# Minibinder design review: Antitoxin SocA-like Panacea domain-containing protein

The target is the Antitoxin SocA-like Panacea domain-containing protein from Candidatus Atribacteria bacterium CG2_30_33_13.

Target sequence: MIPYREEKRENAMCYFATEHCNKTGRYLSQTILFKYLAYLDFLSLKDIGKPALEFEYKAMVNGPVPHELYNERRNYKSRLVEFISRGNGKYIIKAKENANLDYFSKYEIEKMDELVKKYADPNKAEKENTDKICDDIHKDVRAYDVAYKKKKNSIIEYKDTFKNIFSKKECELSPIEENFLLYLH

Starting binder sequence: MKRITVKEIAEAVETFKEYVKTMDPDEAVLKALKKHNVTHPLDIKMVIMFSADYLVEQWRKGELQ

Modelled complex:
């Protein structure tokens, strides 16, 4: 389990809700939130070797879904963020306080900022922003593709970010792969 | 053993970043833990993990150049 997991999850959701709203003038939708969370985790796996937030994702048809967070939406309790129902299973996310970024590495802060800059486009409808991030995740996230092709709606395995990592000799591992094996230990 | 804060963890990691310039990473992390009197197993794990993250980030920057 990563250090400060719950604090990081709450502050990341708070950051995305605040910054997405600031850039677009619109409240962050649940759908875009879930894609921000997933992309941050899988980019962090690819680039550093461990997840930033450590959510468990299902490989749904429209991309990764953090299934435990999804199931908790109606009863989600936090000092930092609020899930607000708009009916018909749709939610928006509002920040209640400023995010505390002390829980994040420089890489994680830069990556969260890059995600908002790329996908919170004020000149596009929210559906277009959603479609763009979903399309990019489908192309870029190997672990999602592996899980989806094996069985729809299955759990995405973090190890599938890396090709054949458990059959490599120690001398064949990249520093990223070594860091992932350290994370698992 | 007394737990330390996330800011105190970060301070130990900053010391690691200094030490690793002149010594082996394993030696650098042990020296940083000793200097900051980091004793709780969970805090030791966090300093080690954040130090490893830093080395990977530095390697990644060198690879992209």

All structures and outcomes here come from comparing computed predictions, and none is measured.

## Trial 1: p.Arg60Tyr

Arg60, in binder helix 3, forms a salt bridge with target Asp47 and sits near the like charge of target Lys111. Following p.Arg60Tyr, the binder is predicted to bind less tightly, so the starting design remains the baseline. The variant cannot be placed reliably on the target, leaving no contacts to explain the loss.

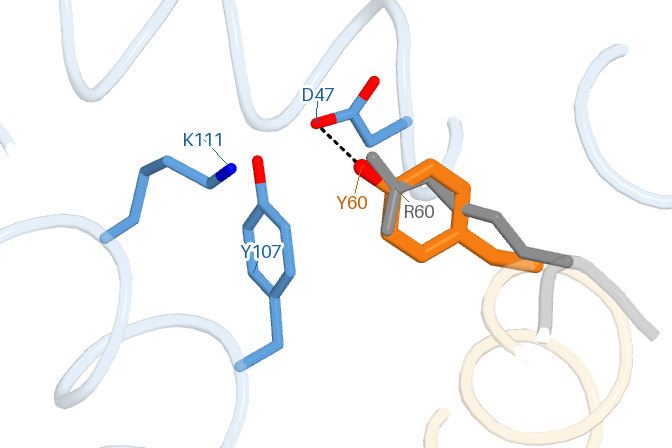
Binder p.Arg60Tyr, with the old side chain in gray, the new one in orange and target Asp47, Tyr107 and Lys111 in blue. Dashes in these pictures mark polar contacts in a single prediction; only those that persist from model to model count as bonds in the text.

## Trial 2: p.Val6Leu + p.Asp53Phe

Val6, in binder helix 1, rests against target Tyr4 and Tyr103. Binder Asp53, in helix 3, touches target Ile48, pairs with Lys50 and hydrogen-bonds to Asn179. Flag on this pair: a large predicted affinity loss, and both are dropped. No dependable binding mode emerges. Phenylalanine cannot supply aspartate's polar bonds and leucine may crowd the tyrosines, but the effects are not separated.

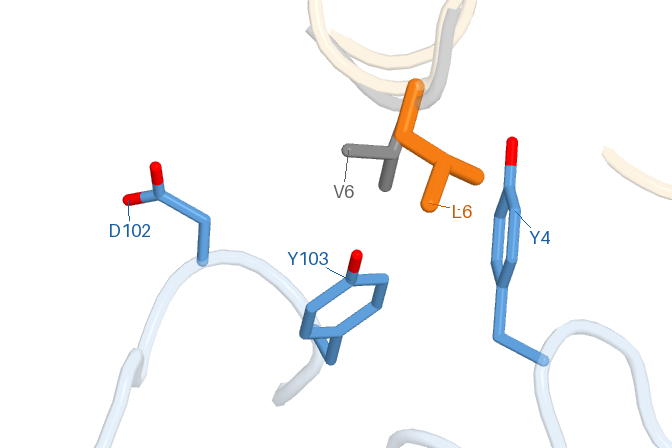
Binder p.Val6Leu, laid onto the earlier design's pose, with target Tyr4, Asp102 and Tyr103.

## Trial 3: p.Lys17Glu

Lys17, in binder helix 1, has no consistent target contact. Predicted binding with p.Lys17Glu improves, and this becomes the baseline. Glu17 forms a salt bridge with target Lys106, while binder Lys61 no longer sits near that positive charge. Better charge pairing probably accounts for the gain.

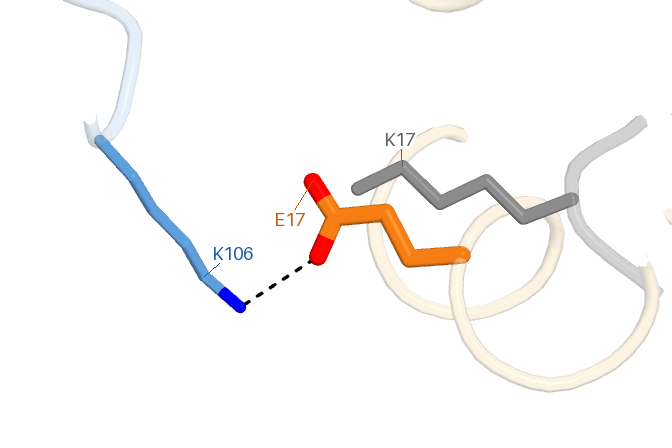
Binder p.Lys17Glu with target Lys106.

## Trial 4: p.Val6Tyr + p.Trp59Val

Binder Val6 contacts target Tyr4, Asp102 and Tyr103, while binder Trp59, in helix 3, covers target Pro175 and Ile176. After these replacements, the binder is expected to bind far more loosely, and the baseline stands. Its position on the target is uncertain. Tyrosine may be too bulky for the first site, valine too small for the second, or both.

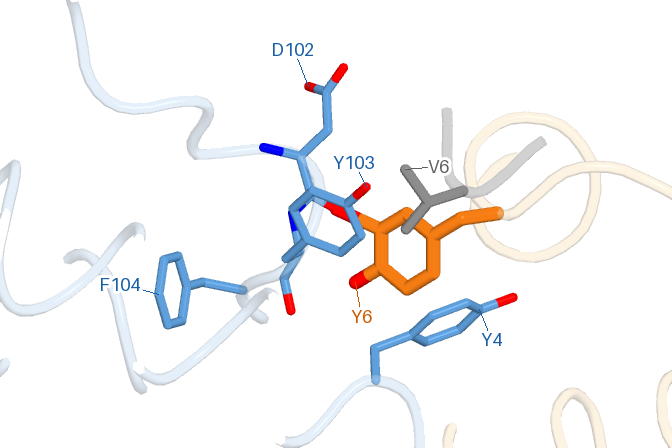
Binder p.Val6Tyr with target Tyr4, Asp102, Tyr103 and Phe104.

## Trial 5: p.Arg60Tyr

In the Glu17 baseline, binder Arg60 touches target Asp47 and Ile176 and lies near Lys111, without a salt bridge. Following p.Arg60Tyr, the binder is predicted to bind less tightly, so arginine stays. Tyr60 hydrogen-bonds to target Asp47 but misses Ile176, and binder Glu57 gains a hydrogen bond to the backbone of target Tyr107. The new bonds apparently do not make up for losing arginine.

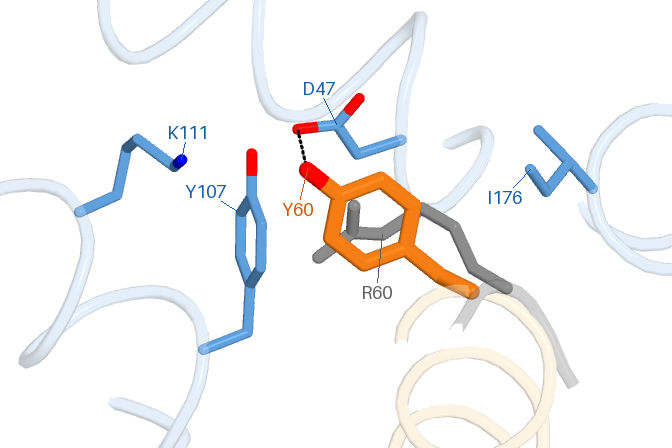
Binder p.Arg60Tyr with target Asp47, Tyr107, Lys111 and Ile176.

## Trial 6: p.Lys7Tyr + p.Val56Ser

Binder Lys7, in helix 1, touches target Asp102. Binder Val56, in helix 3, sits among target Ile48, Pro175, Ile176 and Asn179. Flag on these replacements: a large computed affinity loss, and neither is kept. The complex has no trustworthy arrangement. Small, polar serine plausibly suits this mostly nonpolar pocket poorly, though removing a positive charge beside Asp102 could also matter.

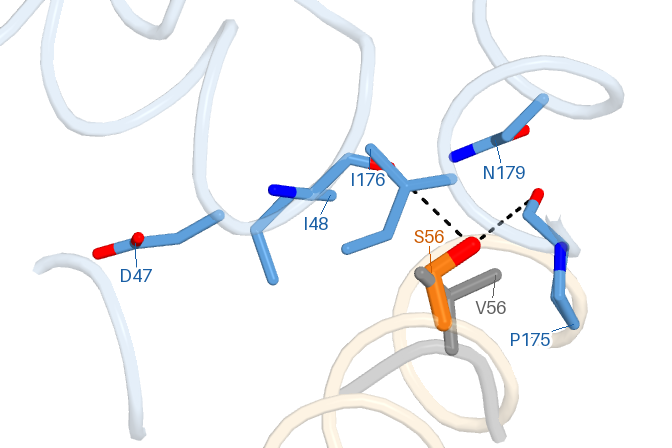
Binder p.Val56Ser with target Ile48, Pro175, Ile176 and Asn179.

## Trial 7: p.Arg60His

Binder Arg60 reaches target Asp47 and Ile176. Modelled binding with p.Arg60His worsens sharply, and the baseline is unchanged. The variant has no reliable placement. Histidine is shorter and mostly neutral, so it may be a poorer partner for Asp47, but the size of the loss is unexplained.

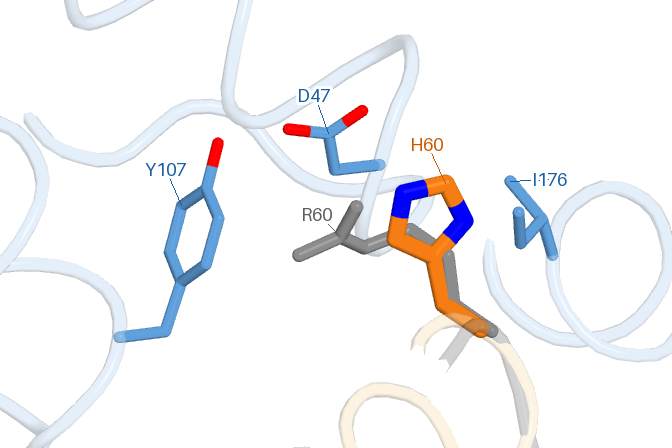
Binder p.Arg60His with target Asp47, Tyr107 and Ile176.

## Trial 8: p.Val56Phe + p.Trp59Arg

Binder Val56 and Trp59 share target Pro175 and Ile176, and the valine also meets target Ile48 and Asn179. After both replacements, the binder is predicted to bind much more loosely, so both are discarded. The prediction settles on no clear complex. Phenylalanine may overfill the pocket, and arginine brings charge to a nonpolar surface; either could be responsible.

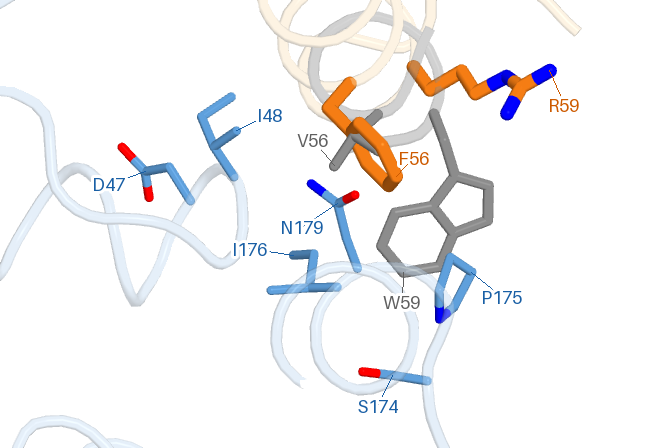
Binder p.Val56Phe + p.Trp59Arg with target Ile48, Ser174, Pro175, Ile176 and Asn179.

## Trial 9: p.Met49Tyr + p.Trp59Ile

Binder Met49, in helix 3, touches target Pro3, and binder Trp59 lies across target Pro175 and Ile176. Following these replacements, the binder is expected to bind less tightly, and neither carries forward. Tyr49 reaches target Pro3 and Lys50, but Ile59 retains only Pro175. Binder Asp53 loses its packing against target Lys50 and its hydrogen bond to Asn179, and binder Val56 leaves target Pro175. These losses along helix 3 may outweigh the added contact.

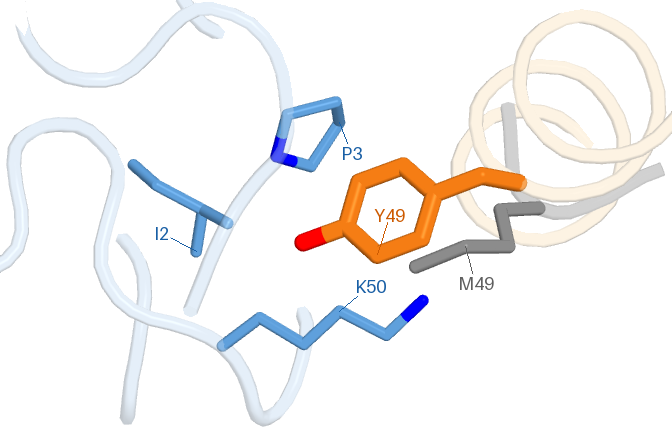
Binder p.Met49Tyr with target Ile2, Pro3 and Lys50.

## Trial 10: p.Arg60Leu

Binder Arg60 lies against target Asp47 and Ile176, close to Lys111. Flag on p.Arg60Leu: a predicted affinity loss, so the baseline stands. Leu60 touches only Asp47, and binder Asp53 stops packing against target Lys50. The reduced contact may cost more than is gained by removing a positive charge near Lys111.

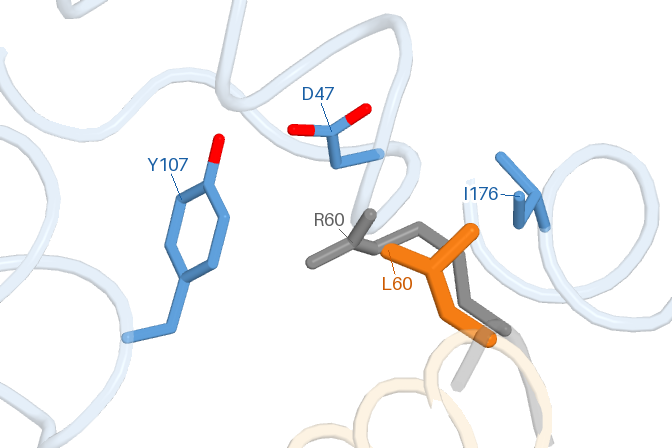
Binder p.Arg60Leu with target Asp47, Tyr107 and Ile176.

## Trial 11: p.Val56Tyr

Binder Val56 occupies the pocket lined by target Ile48, Pro175, Ile176 and Asn179. Computed binding with p.Val56Tyr worsens, and valine stays. Tyr56 keeps these partners except Ile176. Binder Arg3, Lys45 and Met49 gain contacts with target Tyr4, Pro3 and Lys50, respectively, while binder Ile9, Phe50 and Asp53 lose packing against the same residues. Such scattered changes suggest that the large ring shifts how the binder sits.

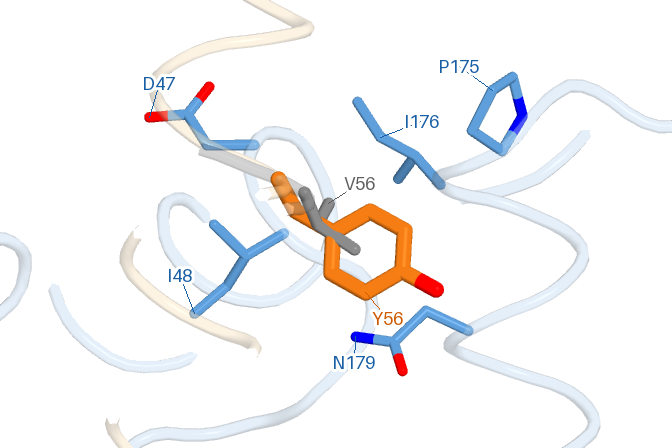
Binder p.Val56Tyr with target Ile48, Pro175, Ile176 and Asn179.

## Trial 12: p.Ala10Lys + p.Met49Tyr

Binder Ala10, in helix 1, only grazes target Asp102, and binder Met49 touches target Pro3. After these replacements, the binder is predicted to bind tighter, and both join the baseline. Lys10 hydrogen-bonds to the backbone of target Phe104, while Tyr49 spans target Pro3 and Lys50. Lysine's reach and tyrosine's broad ring may both help; neither is tested alone.

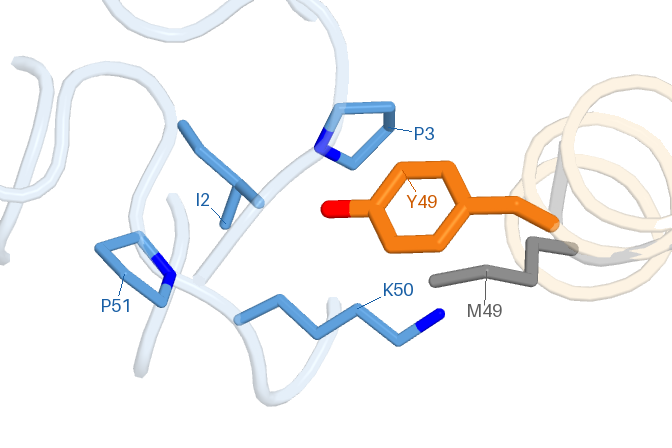
Binder p.Met49Tyr with target Ile2, Pro3, Lys50 and Pro51.

## Trial 13: p.Ile4Ser

Ile4 lies in a binder loop and makes no lasting target contact. Following p.Ile4Ser, the binder is expected to bind more tightly, and serine enters the baseline. Ser4 has no steady partner either, although binder Glu17 gains packing against target Lys106. The local contacts do not explain the improvement.

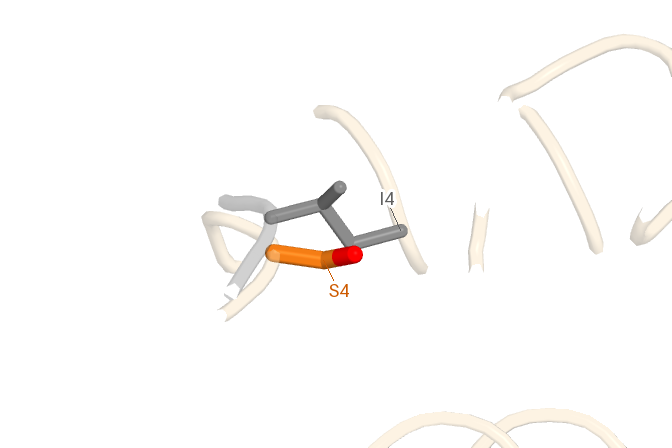
Binder p.Ile4Ser, with no target residue close enough to draw.

## Trial 14: p.Ala52Gln + p.Asp53Asn

Binder Ala52, in helix 3, has no regular target partner. Binder Asp53 touches target Ile48, forms a salt bridge with Lys50 and hydrogen-bonds to Asn179. Flag on this pair: a predicted affinity gain, and both carry forward.

Gln52 brushes target Lys50, Asn179 and Leu182. Asn53 keeps Ile48 and hydrogen-bonds to both Lys50 and Asn179, suggesting that a neutral polar group can suffice here. Binder Tyr49 gains target Ile2, while binder Glu17 and Arg60 lose packing against target Lys106 and Ile176, respectively. The gain cannot be assigned to either replacement alone.

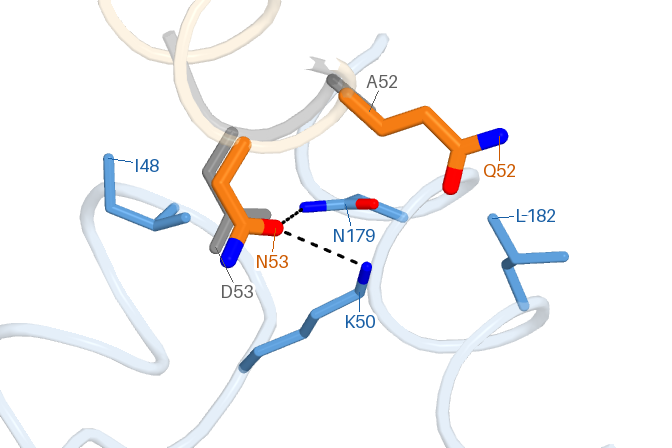
Binder p.Ala52Gln + p.Asp53Asn with target Ile48, Lys50, Asn179 and Leu182.

## Trial 15: p.Arg60Leu

Binder Arg60 now forms a salt bridge with target Asp47, still near Lys111. Predicted binding with p.Arg60Leu roughly holds, and the baseline keeps arginine. Leu60 simply rests against Asp47, so lost attraction and relieved repulsion may cancel. Unlike in trial 10, there is no contact with target Ile176 to lose, which may explain the different outcome.

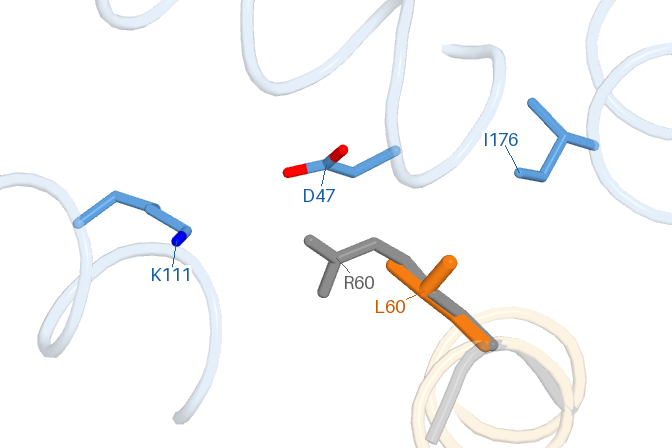
Binder p.Arg60Leu with target Asp47, Lys111 and Ile176.

## Trial 16: p.Val6Glu

Binder Val6 nestles against target Tyr4, Asp102 and Tyr103. After p.Val6Glu, the binder is predicted to bind far more loosely, so valine stays. Glu6 keeps those neighbours and hydrogen-bonds to target Asn100. Binder Lys7, Trp59 and Arg60 also gain contacts with target Asp102, Ser174 and Ile176, respectively. Placing a carboxylate against aromatic rings and beside the negative Asp102 probably outweighs all these additions.

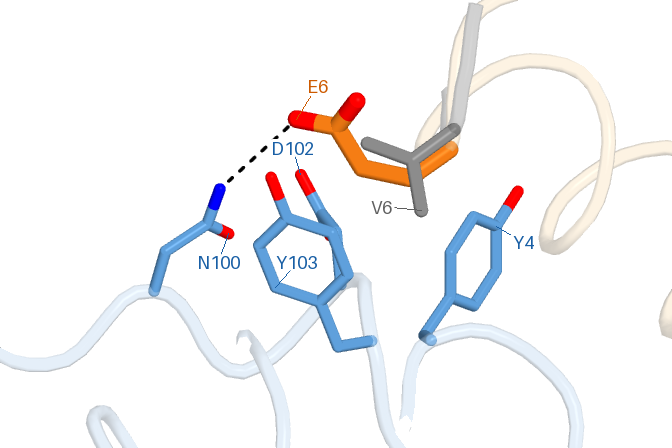
Binder p.Val6Glu with target Tyr4, Asn100, Asp102 and Tyr103.

## Final design: p.Ile4Ser + p.Ala10Lys + p.Lys17Glu + p.Met49Tyr + p.Ala52Gln + p.Asp53Asn

The best design overall is the baseline from trial 14. Its predicted binding is far better than that of the starting design, and its interface is modelled with confidence.

Final binder sequence: MKRSTVKEIKEAVETFEEYVKTMDPDEAVLKALKKHNVTHPLDIKMVIYFSQNYLVEQWRKGELQ

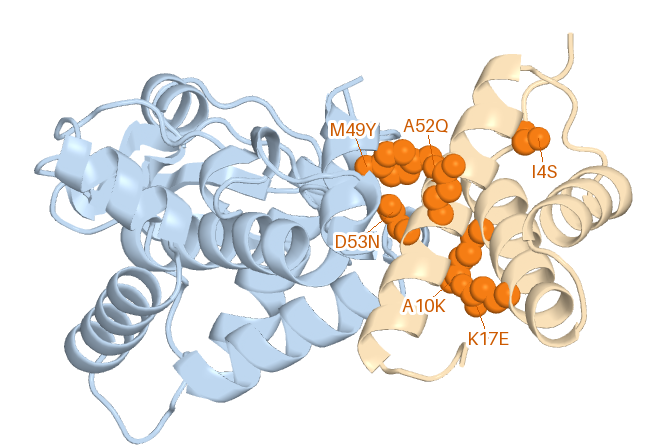
The whole final complex, with the target in pale blue, the binder in pale orange and side chains that differ from the start as orange spheres.

In binder helix 1, the predictions favor a compact nonpolar residue at position 6, against target Tyr4 and Tyr103. They also favor complementary charges further along: in the final model, binder Lys10 forms a salt bridge with target Asp102, and binder Glu17 with target Lys106.

In helix 3, they favor nonpolar and aromatic side chains over the target's N-terminus. Binder Met46 and Phe50, neither of them varied, cover target Pro3 and Tyr4, while binder Tyr49 meets target Ile2, Pro3 and Lys50. Binder position 53 suits a hydrogen-bonding side chain facing target Lys50 and Asn179, best as asparagine alongside binder Gln52. A compact Val56 and a broad Trp59 on the binder cover target Pro175 and Ile176. Arginine is unbeaten at binder position 60, facing target Asp47, although leucine roughly matches it in the final design.

The predictions argue most directly against glutamate at binder position 6, tyrosine at 56, and histidine or tyrosine at 60. Larger residues at 6, phenylalanine at 53, serine or phenylalanine at 56, and replacements of Trp59 also warrant caution, though that evidence comes only from paired replacements.